Nanobody Design Against a Putative Pre-16S rRNA Nuclease

A protein surface that mixes hydrocarbon with charge poses a chemical problem: a binder must cover the nonpolar groups without stranding the polar ones away from water. The site considered here, a largely helical face of a putative pre-16S rRNA nuclease from Candidatus Daviesbacteria, was such a surface. All structures were modelled, and every effect on binding came from a computed interface score rather than an experiment.

Target sequence, possibly one domain of the protein: MKYLGVDFGLKKIGLAISEGSFATPFEVLHIKNKKDALQKILQVVEKEEINEIIMGLPDSGIRFKILKFANKLRLIASVKIVEETLTSHNAKRQMIETGLGKKKRTEEDAYSAALILQDYLDNL

Starting nanobody (VHH): QVQLVESGGGLVRTGGSLRLSCAASGSIEFDYLFKWYRQAPGLQREWIATIFEGDLIAYASSVEGRFTGSRENEETVYLYLNNLEPEDTAVYYCEVRLGIGLPMYWGQGTQVTVSS

Residues are numbered sequentially along each chain, not by an antibody convention. All mutations were in the nanobody, and each step was made from, and compared with, the best design so far, called the current lead.

Step 1. Phe52Gln and Ala58Leu in CDR2 were combined with Ile100Phe in CDR3. The starting design had no reliable docked arrangement, so the old residues had no assignable partners. Predicted binding was weaker. The variant also lacked a dependable pose, leaving no contacts to explain the difference.

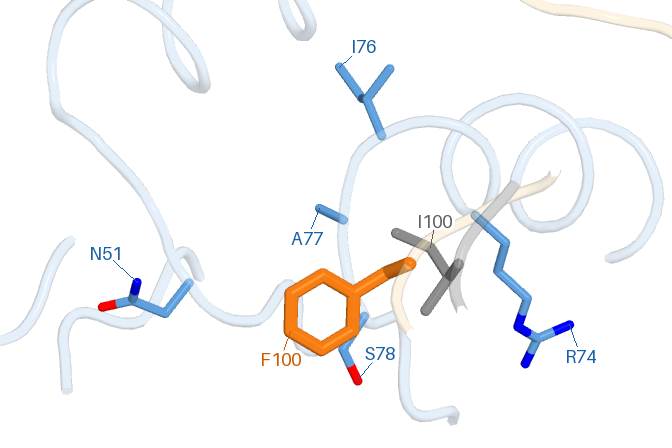
Ile100Phe near target Arg74, Ile76, Ala77 and Ser78, with the old side chain gray, the new one orange and target residues blue. Only one of the repeated predictions is pictured each time, with dashes for its possible hydrogen bonds; the text follows the consensus of the predictions, so the two can differ.

Step 2. Asp31Pro replaced an acidic CDR1 residue in the same starting design. It was predicted to improve binding, and the variant became the current lead. A defined pose emerged, although Pro31 made no persistent target contact. Proline may have acted indirectly, by stiffening the loop or removing an unhelpful charge.

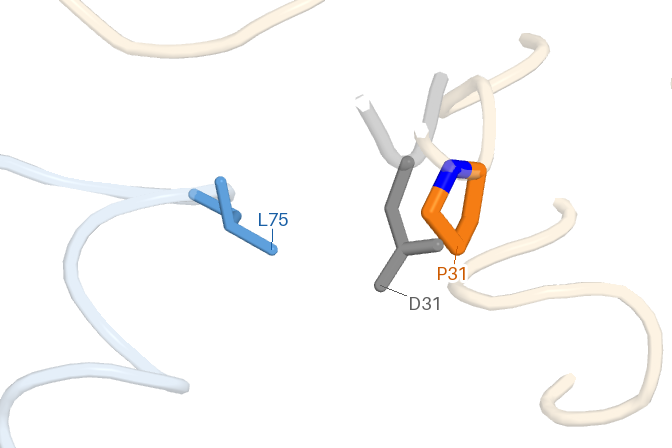
Asp31Pro beside target Leu75.

Step 3. Thr50Val, Ile57Thr and Gly99Ala came next. In CDR2, Thr50 had packed against and hydrogen-bonded to target Glu46, and the Ile57 backbone had bonded to target Gln39; Gly99 in CDR3 had no regular partner. The set was computed to be strongly unfavorable, and the pose became uncertain. Valine lacks threonine's hydroxyl, which may have contributed, but no mutation was isolated.

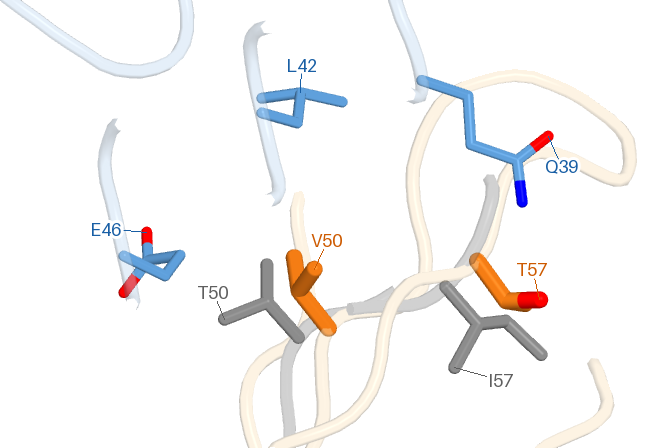
Thr50Val and Ile57Thr with target Gln39, Leu42 and Glu46.

Step 4. Leu33Gln, Glu53Tyr, Leu56Gly and Gly99Ala were made together. Leu33 had grazed target Leu75 and Ile76, Glu53 had formed a salt bridge with target Lys72, and Leu56 had rested on target Lys35, Leu38 and Gln39. The variant was far inferior by the score, with no convincing pose. Removing the side chain at 56 plausibly cost nonpolar packing against the helix.

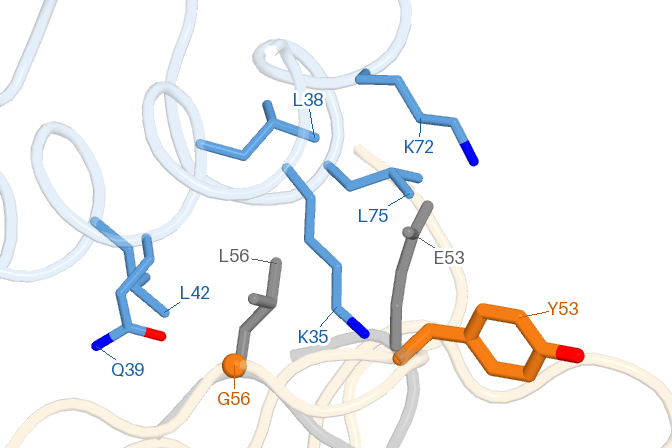
Glu53Tyr and Leu56Gly, overlaid on the earlier pose, with target Lys35, Leu38, Gln39 and Lys72.

Step 5. Glu29Ser and Gly99Val changed residues without lasting contacts, while Leu56Ile altered the side chain lying on target Lys35, Leu38 and Gln39. Predicted binding was stronger, and all three were carried forward. Ile56 kept the same partners, and Ser29 and Val99 gained none. The contacts did not explain the gain, though β-branched side chains may have restrained the loops.

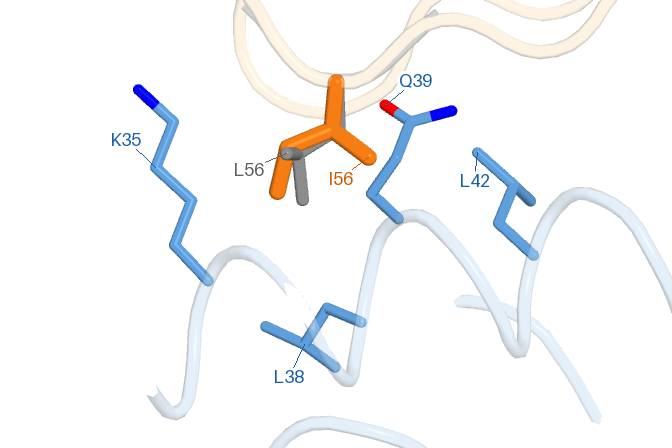
Leu56Ile against target Lys35, Leu38, Gln39 and Leu42.

Step 6. Tyr32Thr and Leu33Thr in CDR1 accompanied Thr50Ile and Phe52Tyr. Tyr32 had covered target Leu75, Phe52 had covered Leu75 and Ile76, and Leu33 had brushed both; Thr50 had engaged target Leu42 and Glu46. The combination was predicted to impair binding severely. No reliable pose remained, perhaps because three residues facing a hydrophobic patch became more polar while position 50 lost its hydroxyl.

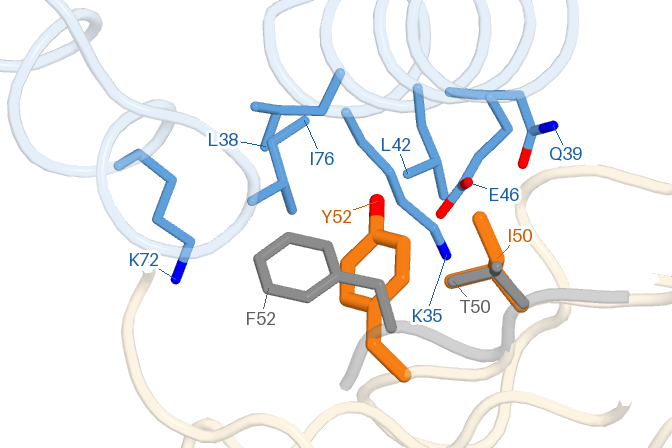
Phe52Tyr and Thr50Ile, overlaid on the earlier pose, with target Leu42, Glu46, Lys72 and Ile76.

Step 7. Tyr32Phe and Leu33Phe, again beside target Leu75, were joined by Ala58Ser, whose alanine had sat against target Leu42 and Gln43. Predicted binding was much weaker, and docking became uncertain. A bulky ring at 33 or a hydroxyl against leucine could have been responsible.

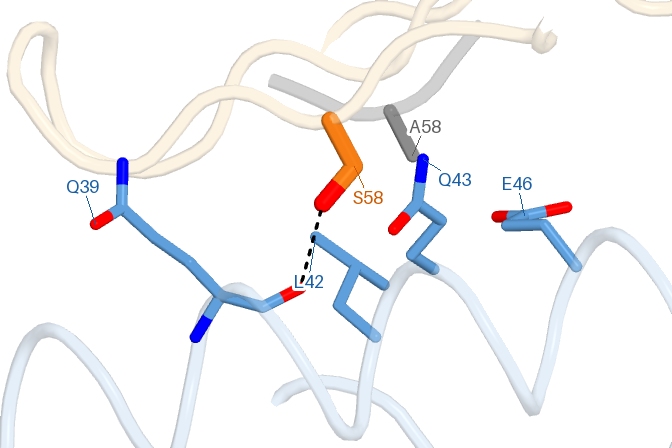
Ala58Ser near target Gln39, Leu42, Gln43 and Glu46.

Step 8. Tyr59Asn changed a CDR2 residue whose backbone had hydrogen-bonded to target Gln43. This single mutation was computed to be highly unfavorable, leaving no dependable pose. Asparagine offers the same backbone groups, so the aromatic ring probably helped hold this stretch of chain in position.

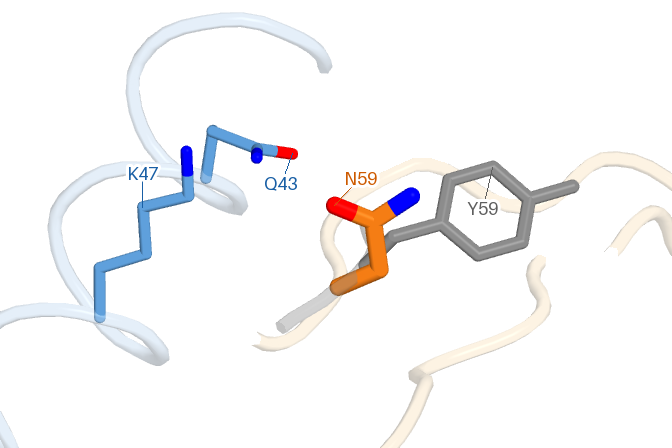
Tyr59Asn, overlaid on the earlier pose, with target Gln43 and Lys47.

Step 9. Asp55Glu lengthened a CDR2 side chain that had packed against target Lys35 and formed a salt bridge with it. The mutation was predicted to weaken binding. Glu55 preserved both interactions, so the contacts gave no explanation; a longer, more flexible side chain may cost more to immobilize.

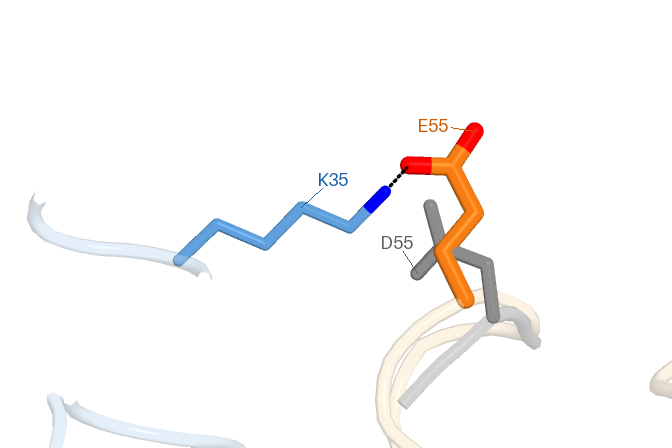
Asp55Glu beside target Lys35.

Step 10. Phe52Ser removed the ring lying on target Leu75 and Ile76. The variant was superior by the score and became the current lead. Ser52 only skimmed those residues, but Ile56 now reached target Ile76, and Val99 packed against Ile76 and Ala77. The salt bridges from Glu53 to target Lys72 and from Asp55 to target Lys35 disappeared. The ring had apparently kept neighboring side chains off the hydrophobic patch, and their closer fit seemed to outweigh the lost ion pairs.

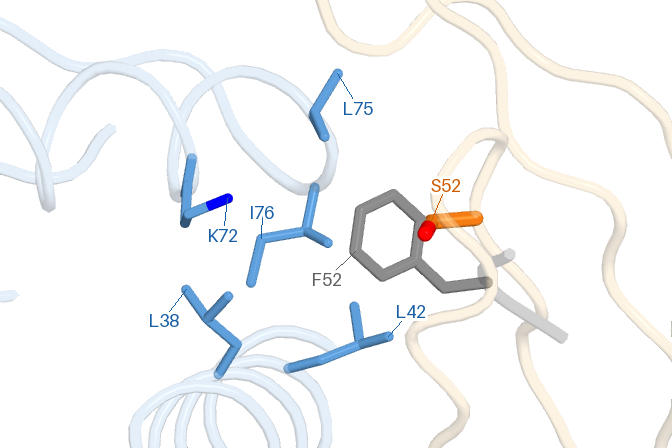
Phe52Ser with target Leu38, Leu42, Leu75 and Ile76.

Step 11. Glu53Ser and Gly54Ser in CDR2 were combined with Arg97Lys and Met104Ser in CDR3. Of the old residues, only Gly54 had a regular contact, a faint one with target Leu75. The set was predicted to strengthen binding and was retained as the current lead. Ser54, Phe30 and Pro31 now packed on Leu75, and the nanobody's own Lys35 met target Glu46. Better enclosure of Leu75 was a likely reason, although no single mutation could be credited.

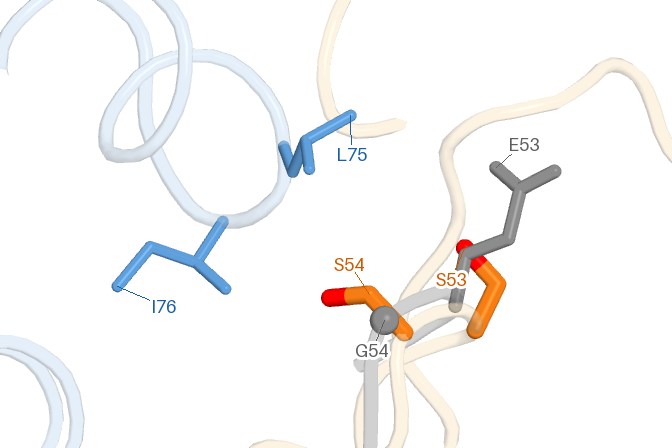
Gly54Ser and Glu53Ser near target Leu75 and Ile76.

Step 12. Ser54Leu, Ile57Phe and Val99Asp followed. Ser54 had rested on target Leu75, Ile57 had grazed target Gln39 and Leu42, and Val99 had covered target Leu75, Ile76 and Ala77. The variant was inferior by the score. Leu54 kept its partner and the Phe57 backbone bonded to Gln39, but Asp99 disengaged and nanobody Lys35 no longer packed on target Glu46. A carboxylate was probably ill suited to the nonpolar patch.

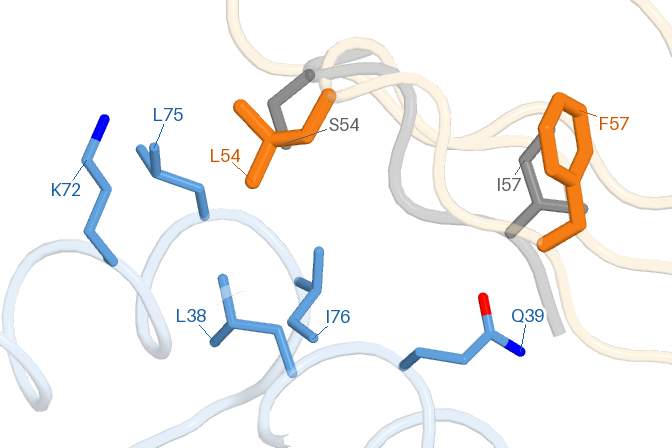
Ser54Leu and Ile57Phe with target Leu38, Gln39, Leu75 and Ile76.

Step 13. Pro31Asp, at a position packed on target Leu75, was made with Ile28Leu, Lys97Arg and Ile100Arg, at positions without steady partners. Predicted binding fell sharply. Asp31 and Ser54 lost hold of Leu75, and nanobody Lys35 stopped packing on target Glu46. Arg100 brushed target Ser78, Asp55 paired with target Lys35, and Ser61 bonded to target Lys47, but these polar gains apparently could not compensate. The result was consistent with the preference for proline in step 2.

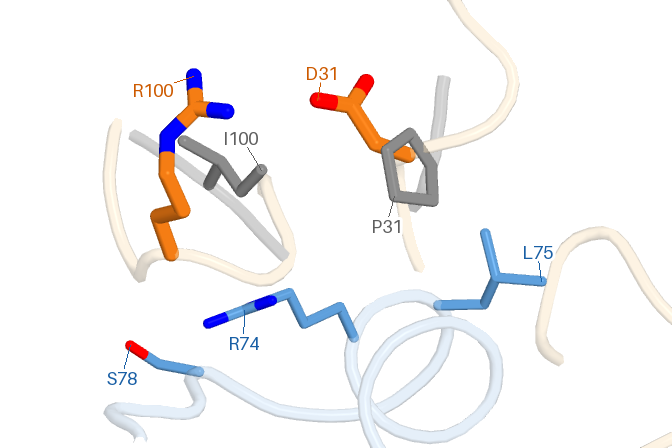
Pro31Asp and Ile100Arg with target Arg74, Leu75 and Ser78.

Step 14. Pro31Asn and Ser54Thr altered residues lying on target Leu75, while Leu33Ala and Ile57Ser trimmed residues that had lightly touched target Glu46 and Ile76, and Gln39 and Leu42, respectively. The set was computed to be very unfavorable. Asn31 and Thr54 merely grazed Leu75, Ala33 lost contact, and the packing of Phe30 on Leu75, Ile56 on Ile76 and nanobody Lys35 on Glu46 vanished. A backbone bond from Ser57 to Gln39 evidently did not offset this loosening.

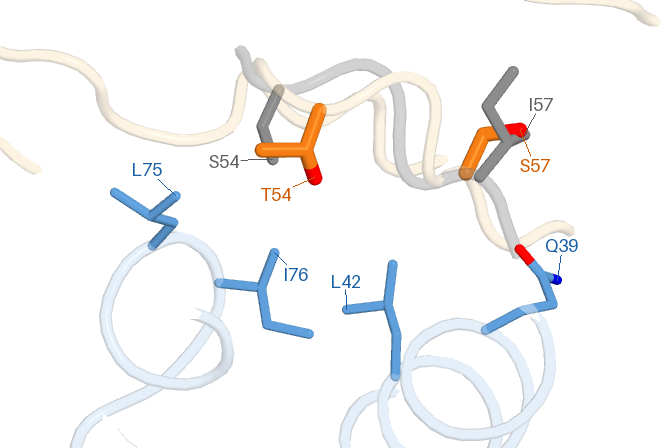
Ile57Ser and Ser54Thr with target Gln39, Leu42, Leu75 and Ile76.

Step 15. Thr50Pro replaced the residue that packed on target Leu42 and Glu46 and hydrogen-bonded to the latter. It was predicted to impair binding greatly, and no credible pose survived. Proline lacks both the hydroxyl and a backbone NH, so it probably disturbed the local β-strand as well as the contact.

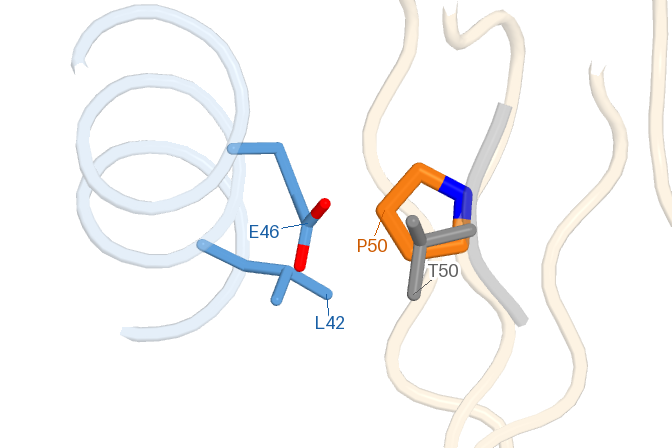
Thr50Pro facing target Leu42 and Glu46.

Step 16. Lys35Ile in CDR1 and Thr50Val changed residues that held target Glu46, by a salt bridge and a hydrogen bond respectively; Ser54Asn changed a partner of target Leu75. Predicted binding was weaker. Val50 and Asn54 kept their packing, and framework Trp47 gained contact with target Lys47, but Ile35 scarcely reached Glu46. The likely cost was leaving that carboxylate without either polar partner.

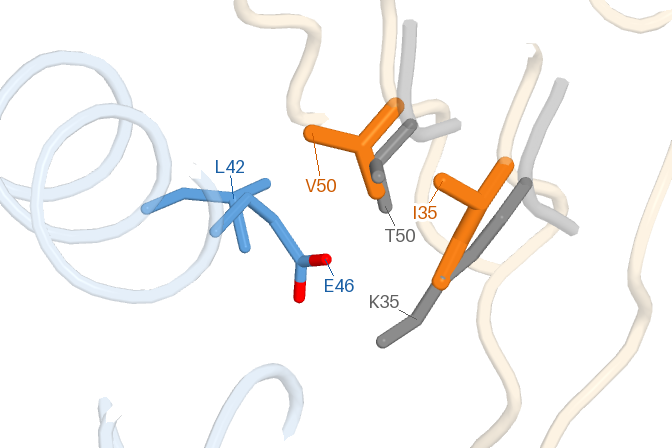
Thr50Val and nanobody Lys35Ile with target Leu42 and Glu46.

Step 17. Pro31Thr, Ser52Asp and Ile57Thr were combined. Pro31 had lain on target Leu75, Ser52 had skimmed target Ile76, and Ile57 had brushed target Gln39 and Leu42. The variant was markedly inferior by the score and had no trustworthy pose. Charge beside Ile76 and loss of the proline were both plausible causes.

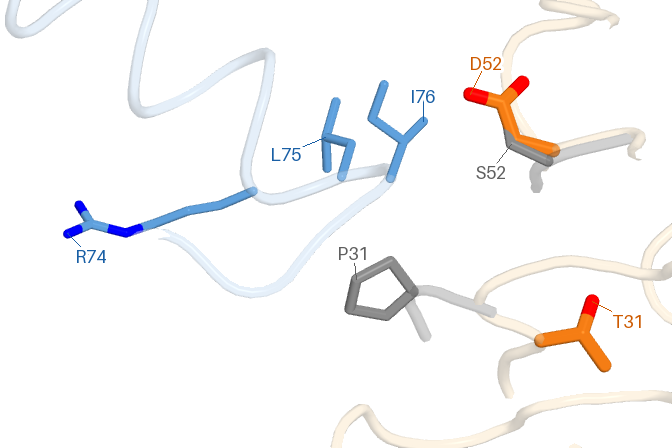
Pro31Thr and Ser52Asp, overlaid on the earlier pose, with target Arg74, Leu75 and Ile76.

Step 18. Leu33Ile, Thr50Lys and Val99Glu altered, respectively, a marginal contact with target Glu46 and Ile76, the hydrogen bond to Glu46, and the cover over target Leu75, Ile76 and Ala77. They were predicted to weaken binding substantially, and the pose was lost. Lysine, despite its complementary charge, may have been too long for position 50, while Glu99 again brought an acid to a nonpolar surface.

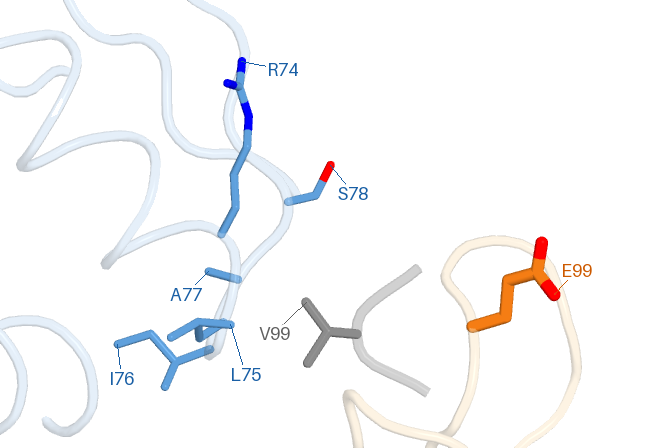
Val99Glu, overlaid on the earlier pose, with target Leu75, Ile76 and Ala77.

Step 19. Asp55Glu, Ile56Phe and Ile57Thr changed consecutive CDR2 residues. Ile56 had nestled among target Lys35, Leu38, Gln39, Leu42 and Ile76, while its neighbors made only glancing contacts. Predicted binding was far weaker, with no settled pose. Phenylalanine may have overfilled this niche, although Asp55Glu alone had already been computed to be unfavorable.

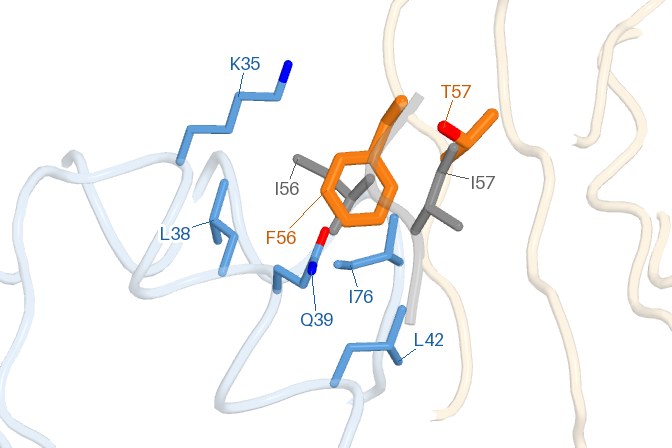
Ile56Phe and Ile57Thr with target Lys35, Leu38, Gln39, Leu42 and Ile76.

The best design overall was that of step 11, which had a confidently modelled interface and was far superior to the start by the score. It carried Glu29Ser, Asp31Pro, Phe52Ser, Glu53Ser, Gly54Ser, Leu56Ile, Arg97Lys, Gly99Val and Met104Ser.

Final sequence: QVQLVESGGGLVRTGGSLRLSCAASGSISFPYLFKWYRQAPGLQREWIATISSSDIIAYASSVEGRFTGSRENEETVYLYLNNLEPEDTAVYYCEVKLVIGLPSYWGQGTQVTVSS

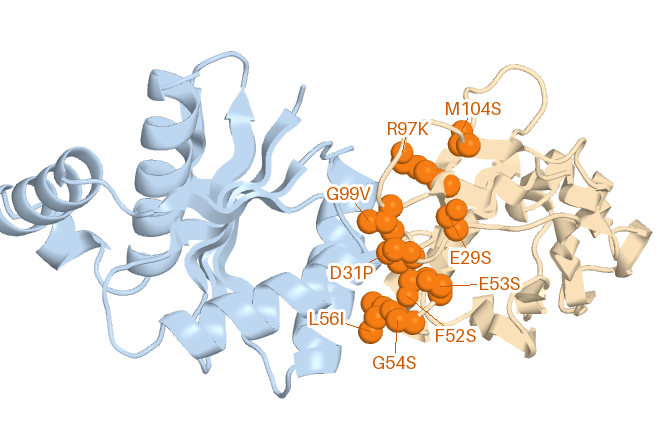
The final complex, with the target pale blue, the nanobody pale orange and side chains that differ from the start as orange spheres.

For this target, the predictions favored close nonpolar packing bordered by specific polar partners. Target Leu75, Ile76 and Ala77 were best covered by Phe30, Pro31, Ser54 and a small hydrophobic residue, valine, at 99, with a small, uncharged side chain at 52 leaving room. Against the helix, the models favored a branched aliphatic residue at 56 and alanine at 58. Target Glu46 was best served by a short hydrogen-bond donor, Thr50, and the positive charge of nanobody Lys35. Framework Trp47 packed on target Gln43 and Glu46, while framework Glu64 and the backbone of Tyr59 hydrogen-bonded to Gln43.

Single mutations argued against aspartate at 31, proline at 50, phenylalanine at 52, glutamate at 55 and asparagine at 59. Combined mutations suggested, less securely, avoiding acids at 52 and 99, glycine or an aromatic ring at 56, and the loss of polar partners for target Glu46. Peripheral salt bridges were not predicted to be worth a looser fit around target Leu75 and Ile76.